A tryptophan in an aspartate-rich loop marks this site on an FG-GAP repeat-containing protein from Bacteroidota. The binder is a helical miniprotein of 63 residues. All structures and outcomes here are computed predictions, untested by experiment.

Target: MSLISLNAIAQTEMVLFNEFTQKFASNIELSEKYIIKNYINPKFLCSDFNGDGEKDIAVLVISKSNNKRGFVVMHGQTKATYVVGAGVVYDSADDWDDMNWVDKWEINTIRVNEPGIQEGDNLRLEYDSIRITKDEIGGGLIYWNGEKYDYFHQTC

Starting binder: NDDDDALEFLARDAKRLLRFIARAKASGEFTKKVREKVERSAEDISRKRAWVLERKARRARQQ

Backbone model:
Amino acid sequence: MSLISLNAIAQTEMVLFNEFTQKFASNIELSEKYIIKNYINPKFLCSDFNGDGEKDIAVLVISKSNNKRGFVVMHGQTKATYVVGAGVVYDSADDWDDMNWVDKWEINTIRVNEPGIQEGDNLRLEYDSIRITKDEIGGGLIYWNGEKYDYFHQTC
Amino acid sequence: NDDDDALEFLARDAKRLLRFIARAKASGEFTKKVREKVERSAEDISRKRAWVLERKARRARQQ
Repeated sequence: MSLISLNAIAQTEMVLFNEFTQKFASNIELSEKYIIKNYINPKFLCSDFNGDGEKDIAVLVISKSNNKRGFVVMHGQTKATYVVGAGVVYDSADDWDDMNWVDKWEINTIRVNEPGIQEGDNLRLEYDSIRITKDEIGGGLIYWNGEKYDYFHQTC
Repeated sequence: NDDDDALEFLARDAKRLLRFIARAKASGEFTKKVREKVERSAEDISRKRAWVLERKARRARQQ
């Protein structure tokens, strides 16, 4: 990867982040309920999270009404937005809606992902997902299931 | 609080493990290999919980 290639990638991600902030500010259902808040690092993640071949972006938010933590994904192609956590259930098995436990997040590029103890098939994806972790304790993946973002638990 | 968040996460993991055990027994799939996997997971949860509780207690003494 050349220095020129790194600069082009950073510029593309900043364009997408700027588009996100404009979309967020103009969407009253988002801007009235959530605040962009960088409670962990990095500030945002950019990748193809839904498999449509276009870069998407995930940006950290907190719910205004109850301070629950999560993030919003904007799909680059459609500009559709999806709230994950922050008072929206993301872990349906546990009916859980708060990412208050998460202190690390990162892009996961692994295509065949092993579950935790919950048994069942591996999670097979043709695109990237988001690893969320409580450092030294555990976590799992937030991934596009074809309809919405869901949680695949990988510890225990 | 960071320690309390970790303890809550571990409590949820314990619930996941208990649900898994119940399903495996109900389906007749609670084999020796599955039981050994469950035991390793329970030990891991217990070890992490003990570590967090000790860290929490240490932090409380320093305040």

The binder's first helix runs past that tryptophan, W96, and the acidic D91 and D94, while its second helix touches target I117, I137 and C156. Residues numbered 91 and above belong to the target. Each variant is made from, and compared with, the best design so far, called the parent.

## Variant 1: R12I and K48I

Binder R12 forms a salt bridge with target D94 and rests on W96, while K48 lies against I137 and hydrogen-bonds to its backbone. What if both become isoleucine?

Prediction: The pair is predicted to be severely damaging, and the binder can no longer be placed reliably. Isoleucine cannot replace either polar contact, which is a plausible cause.

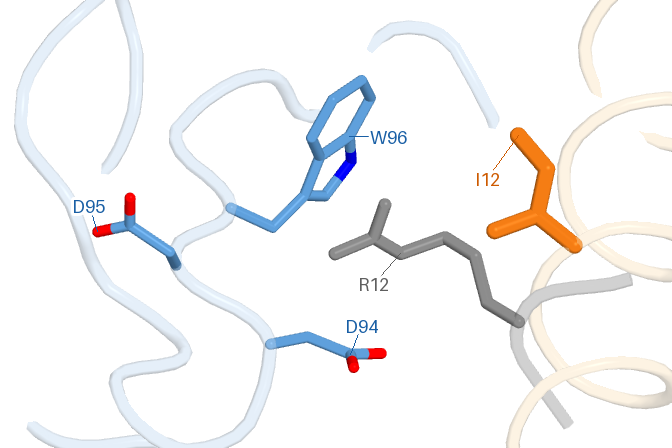
R12I is superimposed on the parent near target D94, D95 and W96, with the old side chain gray, the new one orange and target residues blue. Throughout, dashed lines are the polar contacts of just the one model drawn; some don't hold up in repeat predictions, and the text doesn't count them.

## Variant 2: D2S and D13A

Binder D2 pairs with target K134 but sits near the like-charged D103. D13 hydrogen-bonds to H153 and touches C156. How does the binder fare with serine and alanine instead?

Prediction: This variant is favored by the calculation and becomes the parent. S2 hydrogen-bonds to K134, and A13 only grazes H153 and C156. Binder L10 gains contact with C156, while R16 loses its salt bridge to D94. Shedding negative charge near an acidic surface may outweigh the lost contacts, though neither mutation can be credited alone.

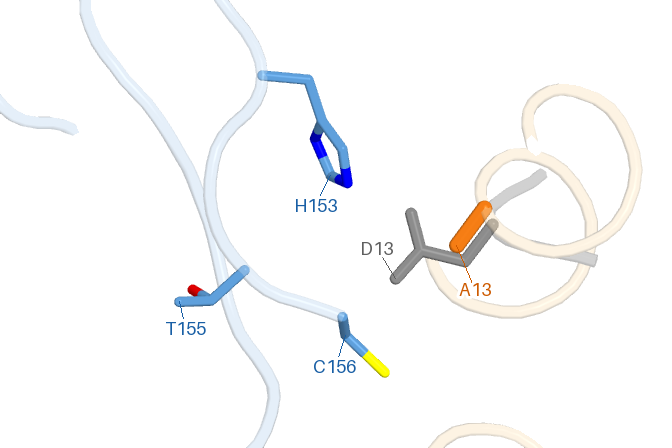
D13A is shown with target H153, T155 and C156.

## Variant 3: A6R and R19L

Binder A6 sits against target K134, and R19 forms a salt bridge with D94. What follows from arginine at 6 and leucine at 19?

Prediction: A large predicted loss. The binder adopts a different pose, with L19 on W96 and R6 finding no lasting partner. A long cation probably fits poorly beside K134, and leucine cannot complement the charge of D94.

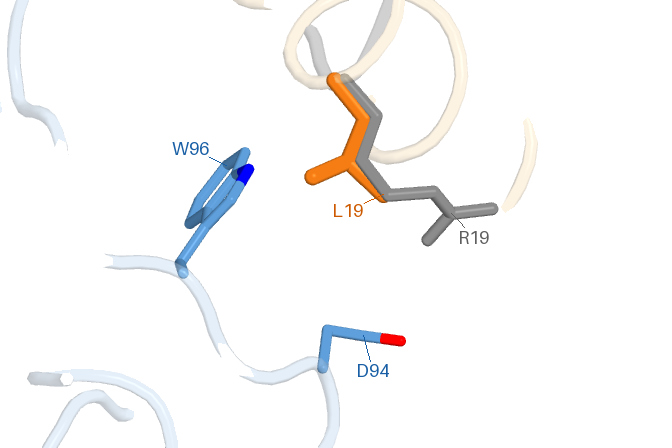
R19L appears near target D94 and W96, with the binders superimposed.

## Variant 4: R16N and L17W

Midway along the first helix, R16 pairs with target D91 and leans on H153, while L17 touches I117. What do asparagine and tryptophan do here?

Prediction: They are expected to reduce affinity sharply. No dependable pose emerges, so the reason is uncertain. Asparagine lacks arginine's reach and charge, and tryptophan may be too bulky.

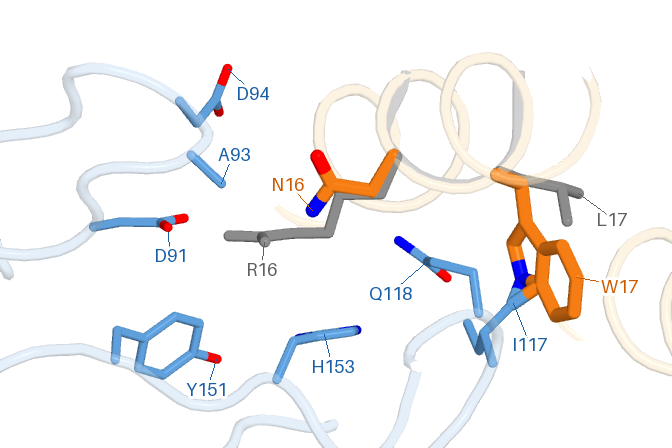
R16N and L17W are shown among target D91, D94, I117, Q118 and H153.

## Variant 5: R12H and R16K

Binder R12 engages the side chain and backbone of target D94 and rests on W96. R16 contacts D91 and H153. What happens with histidine and lysine in their places?

Prediction: The change is predicted to be advantageous, and both mutations join D2S and D13A in the new parent. H12 hydrogen-bonds to D94 and keeps W96. K16 forms salt bridges with D91 and E119 while lying against Q118 and H153. Binder E8 gains a hydrogen bond to N100, the A13 backbone gains one to Q118, and L17 shifts from I117 to Q118. The pair likely helps by holding the acidic loop while further engaging the target helix that carries Q118 and E119.

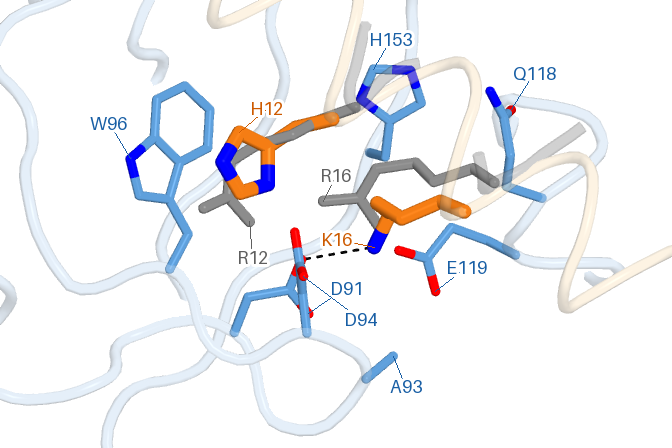
R12H and R16K are shown with target D91, D94, W96, Q118, E119 and H153.

## Variant 6: E8W and F9W

Binder E8 touches target W96 and hydrogen-bonds to N100. F9 nestles among W96, W101, I137, G138, G139 and H153. How does tryptophan do at both positions?

Prediction: It is strongly disfavored by the calculation. W9 keeps the same neighbors and W8 lies on W96 and W101, but the bond from position 8 to N100 is gone, and binder D5 loses N100 and W101. The larger rings may crowd this end of the helix.

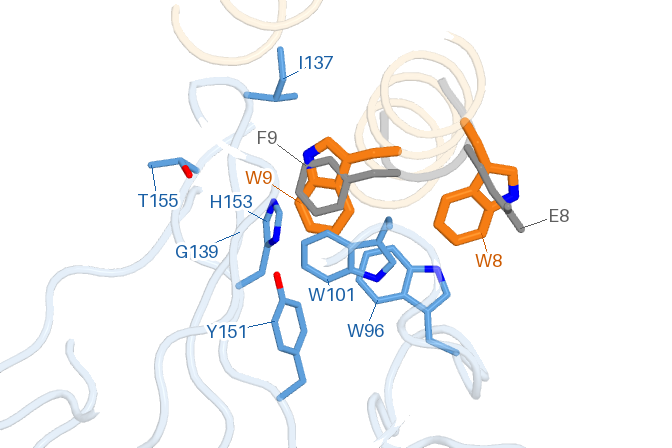
E8W and F9W appear beside target W96, W101, I137 and H153.

## Variant 7: E8M and A13G

Binder E8 contacts target W96 and N100, and the A13 backbone hydrogen-bonds to Q118. What is the effect of methionine and glycine?

Prediction: Affinity is expected to fall steeply. M8 only brushes W96, G13 scarcely meets Q118 and H153, and K16 loses E119, although H12 gains a hydrogen bond to W96. Methionine gives up the bond to N100, and flexible glycine may weaken the helix.

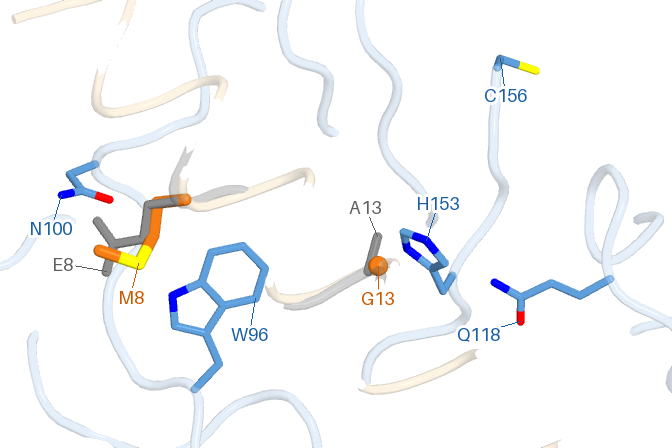
E8M and A13G are shown with target W96, N100, Q118 and H153.

## Variant 8: E8K and L10Q

Binder L10 lies against target I137 and C156. What if it becomes glutamine while E8, the partner of W96 and N100, reverses its charge?

Prediction: The predicted loss is large. K8 hardly reaches N100, and Q10 retains only I137. Binder S41 picks up I117 and a hydrogen bond to the C156 backbone, but K48 loses C156. A polar amide probably suits this nonpolar patch less well than leucine, and the missing N100 bond may add to the cost.

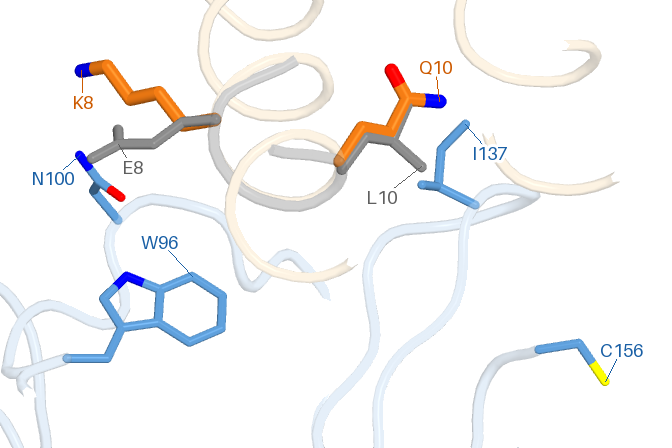
E8K and L10Q are drawn with target W96, N100, I137 and C156.

## Variant 9: K16Q and D44V

Binder K16 bridges target D91 and E119, whereas D44, on the second helix, only skims C156. How do glutamine and valine compare?

Prediction: Together they are predicted to be highly damaging. Q16 hydrogen-bonds to D91 and V44 settles on C156, while L10 loses C156 and L17 loses Q118. A neutral hydrogen bond is probably a poor substitute for a positive charge between acids.

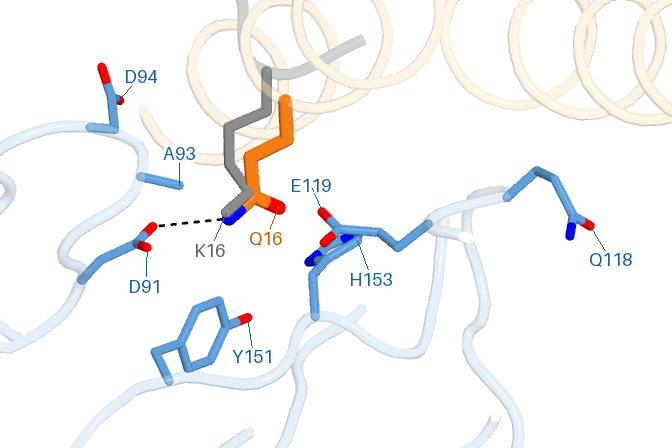
K16Q is shown with target D91, Q118, E119 and H153.

## Variant 10: L10F and F20A

Binder L10 touches target I137 and C156, and F20 covers I117 and Q118. What comes of enlarging the first and trimming the second?

Prediction: The calculation heavily disfavors this variant. F10 keeps only I137, and A20 makes little contact with Q118. K16 loses Q118 and E119, and A13 loses its bond to Q118. New contacts from H12, K15 and K16 to the acidic loop apparently cannot make up for a looser hold on the target helix.

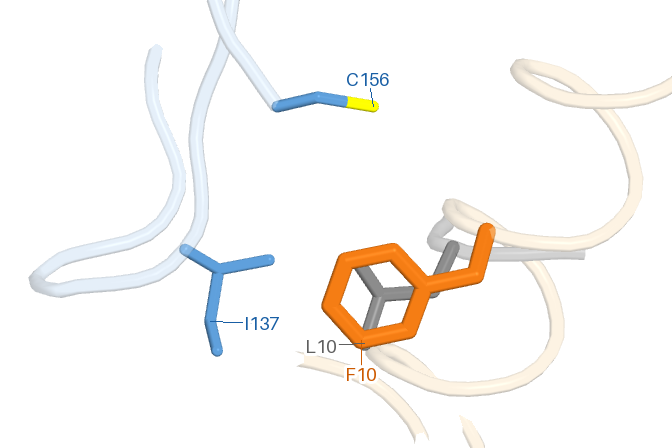
L10F appears next to target I137 and C156.

## Variant 11: H12F and D44V

Binder H12 hydrogen-bonds to target D94 and rests on W96, while D44 grazes C156. What if both turn hydrophobic?

Prediction: This is expected to reduce affinity. F12 keeps W96 but not D94, and V44 remains marginal. K16 trades E119 for D94 and E8 loses W96, though S2 and K48 gain hydrogen bonds to K134 and E136, respectively. Phenylalanine supplies a ring without histidine's polar nitrogens, which may explain the loss.

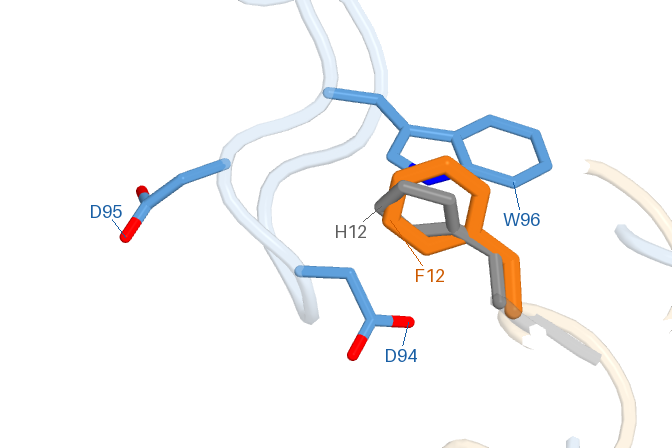
H12F is shown with target D94, D95 and W96.

## Variant 12: F9L and H12Y

Binder F9 spans the pocket from target W96 and W101 to G139 and H153, and H12 contacts D94 and W96. How do leucine and tyrosine fare?

Prediction: A large predicted loss results. L9 reaches K134 but gives up G139 and H153. Y12 hydrogen-bonds to D91 and touches D94, W96 and Y151, while binder I45 and K48 lose C156. Leucine may underfill the pocket, though tyrosine's share of the effect is unknown.

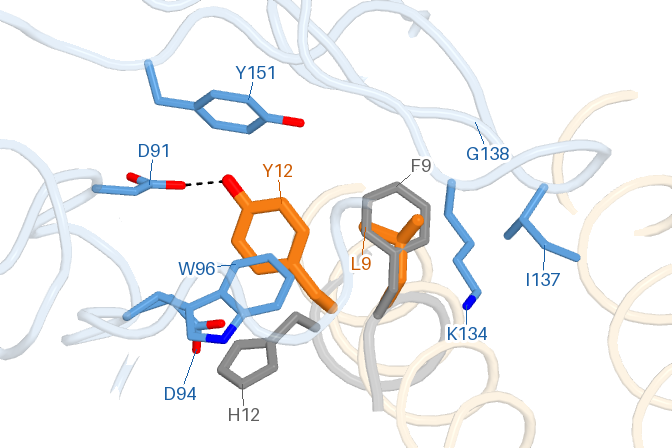
F9L and H12Y are drawn among target D91, D94, W96, K134, I137 and Y151.

## Variant 13: E8D and F9N

Binder E8 reaches target W96 and N100, and F9 occupies the tryptophan-lined pocket. What happens with aspartate and asparagine?

Prediction: The mutations are predicted to be very damaging, leaving no trustworthy placement of the binder. A small polar amide likely cannot stand in for the ring, and aspartate may be too short for N100.

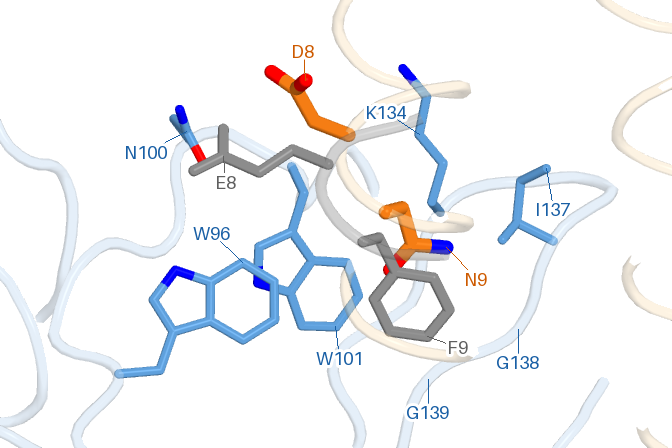
E8D and F9N are shown near target W96, N100, W101 and I137.

## Variant 14: F20M and I45A

Binder F20 lies on target I117 and Q118, and I45 meets C156 from the second helix. What do methionine and alanine change?

Prediction: They are expected to reduce affinity greatly. M20 still touches I117 and Q118 and adds E119, and S41 gains I117, but A45 nearly loses C156. K16 parts from Q118 and E119, and A13 from Q118. The same losses accompany F20A, suggesting that the ring helps support these neighboring contacts.

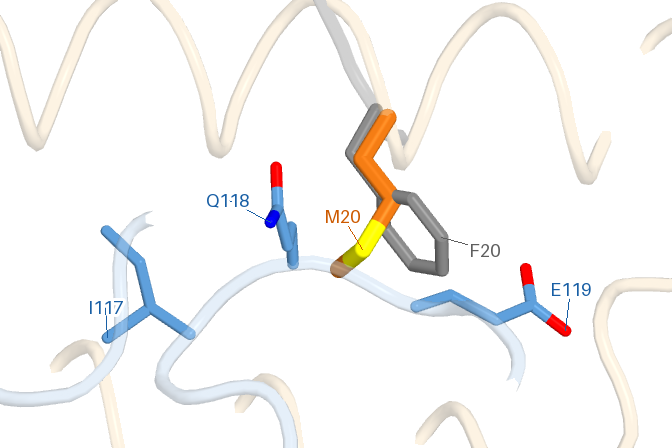
F20M appears with target I117, Q118 and E119.

## Variant 15: K16M and L17M

Binder K16 pairs with target D91 and E119 and lies along Q118 and H153, while L17 touches Q118. What if both become methionine?

Prediction: The variant is strongly disfavored by the calculation. M16 preserves the packing but not the salt bridges, and M17 moves to I117. H12 gains a bond to D91, and K15 leans on D94. Because methionine resembles an uncharged lysine, the missing charge is a likely cause, although L17M may contribute.

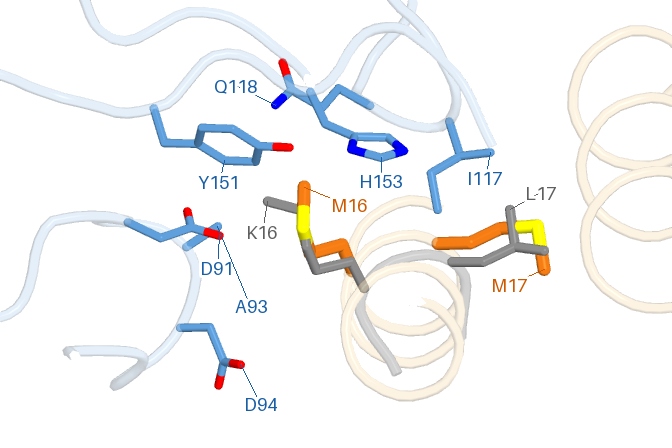
K16M and L17M are shown with target D91, I117, Q118 and H153.

## Variant 16: F9L and I45H

Binder F9 sits between the target's tryptophans and strands, and I45 rests on C156. How does leucine at 9 fare alongside histidine at 45?

Prediction: The combination is predicted to be severely damaging. L9 misses G138, G139 and H153, and H45 has no persistent contact. L10 and K48 lose C156, and L17 loses Q118. Both variants carrying F9L lose contact on the strand side of the pocket, consistent with a need for the ring.

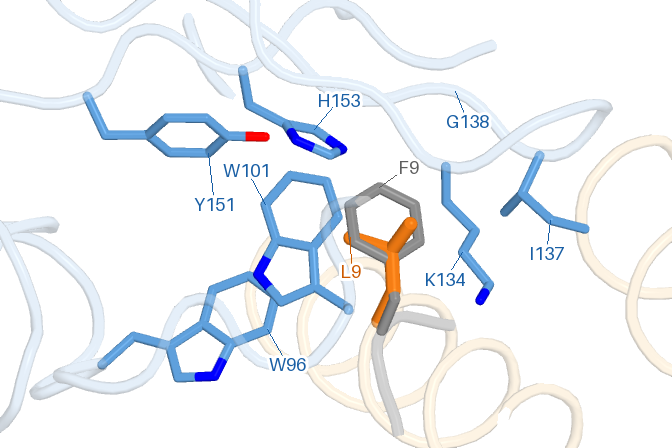
F9L is drawn with target W96, W101, K134, I137 and H153.

## Variant 17: L10I and K15R

Binder L10 touches target I137 and C156, and K15 forms salt bridges with D94 and D95. What do these conservative mutations bring?

Prediction: They bring a predicted loss. I10 keeps only I137 and R15 only D94, although F9 and A13 gain C156 and H12 bonds to D91. Side-chain shape may matter here even when hydrophobicity and charge are preserved.

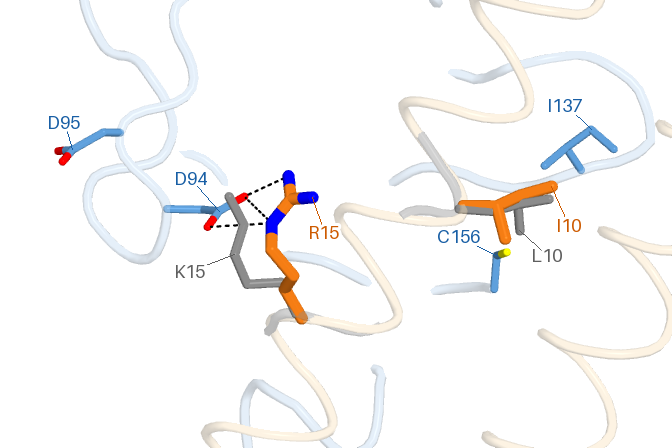
L10I and K15R appear with target D94, D95, I137 and C156.

## Variant 18: H12N and K16H

Binder H12 contacts target D94 and W96, and K16 links D91 with E119. What happens with asparagine and histidine?

Prediction: Affinity is expected to drop sharply. The binder sits differently, with N12 just brushing I117 and H16 holding no stable contact. Asparagine has no ring to offer W96 and histidine is short and mostly neutral, so the acidic loop probably loses its partners.

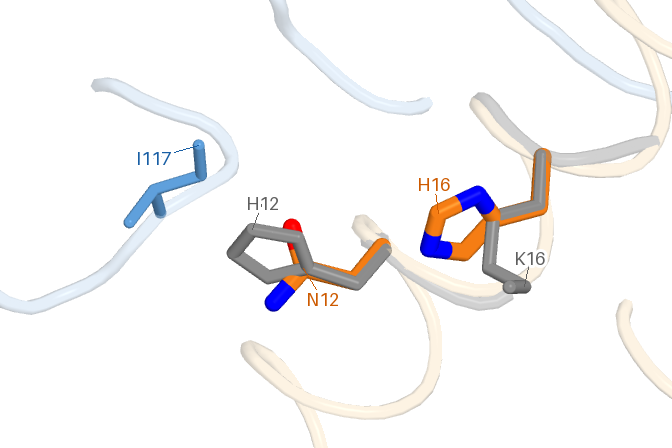
H12N and K16H are shown with target I117, with the binders superimposed.

## Which design comes out best?

Variant 5, carrying D2S, R12H, D13A and R16K, is a large predicted gain over the start, and its interface is modelled with confidence.

Final binder: NSDDDALEFLAHAAKKLLRFIARAKASGEFTKKVREKVERSAEDISRKRAWVLERKARRARQQ

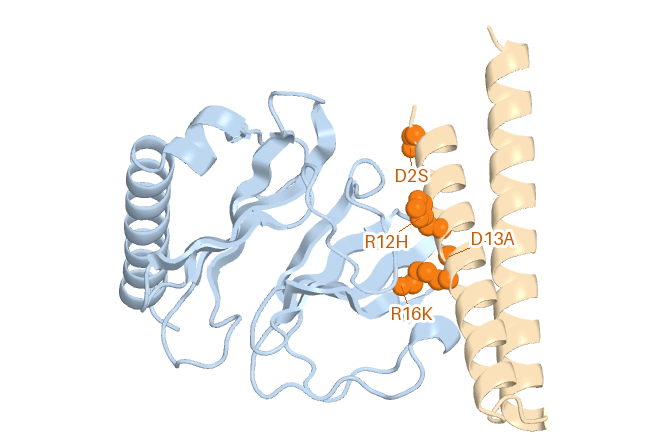
The final complex shows the target in pale blue and the binder in pale orange, with side chains that differ from the start as orange spheres.

## What does this target want from a binder?

Because the mutations come in pairs, preferences at single positions are inferences. The predictions favor an interface carried mainly by the binder's first helix. Phenylalanine at 9 fills the pocket beside target W96 and W101, leucine at 10 covers I137 and C156, and phenylalanine at 20 lies on I117 and Q118. From the second helix, I45, K48 and W51 add support around I137 and C156.

Toward the acidic loop, the predictions favor a hydrogen-bonding ring, histidine, at 12 and positive side chains at 15, 16 and 19, with lysine at 16 reaching both D91 and E119. They prefer small neutral residues to aspartate at 2 and 13, while keeping D5 and E8 as partners for target N100.

They disfavor variants that remove the charge at 16, resize the ring at 9, drop the ring at 20, or put glycine at 13 or arginine at 6. New hydrophobic contacts do not appear to repay the loss of well-placed polar ones.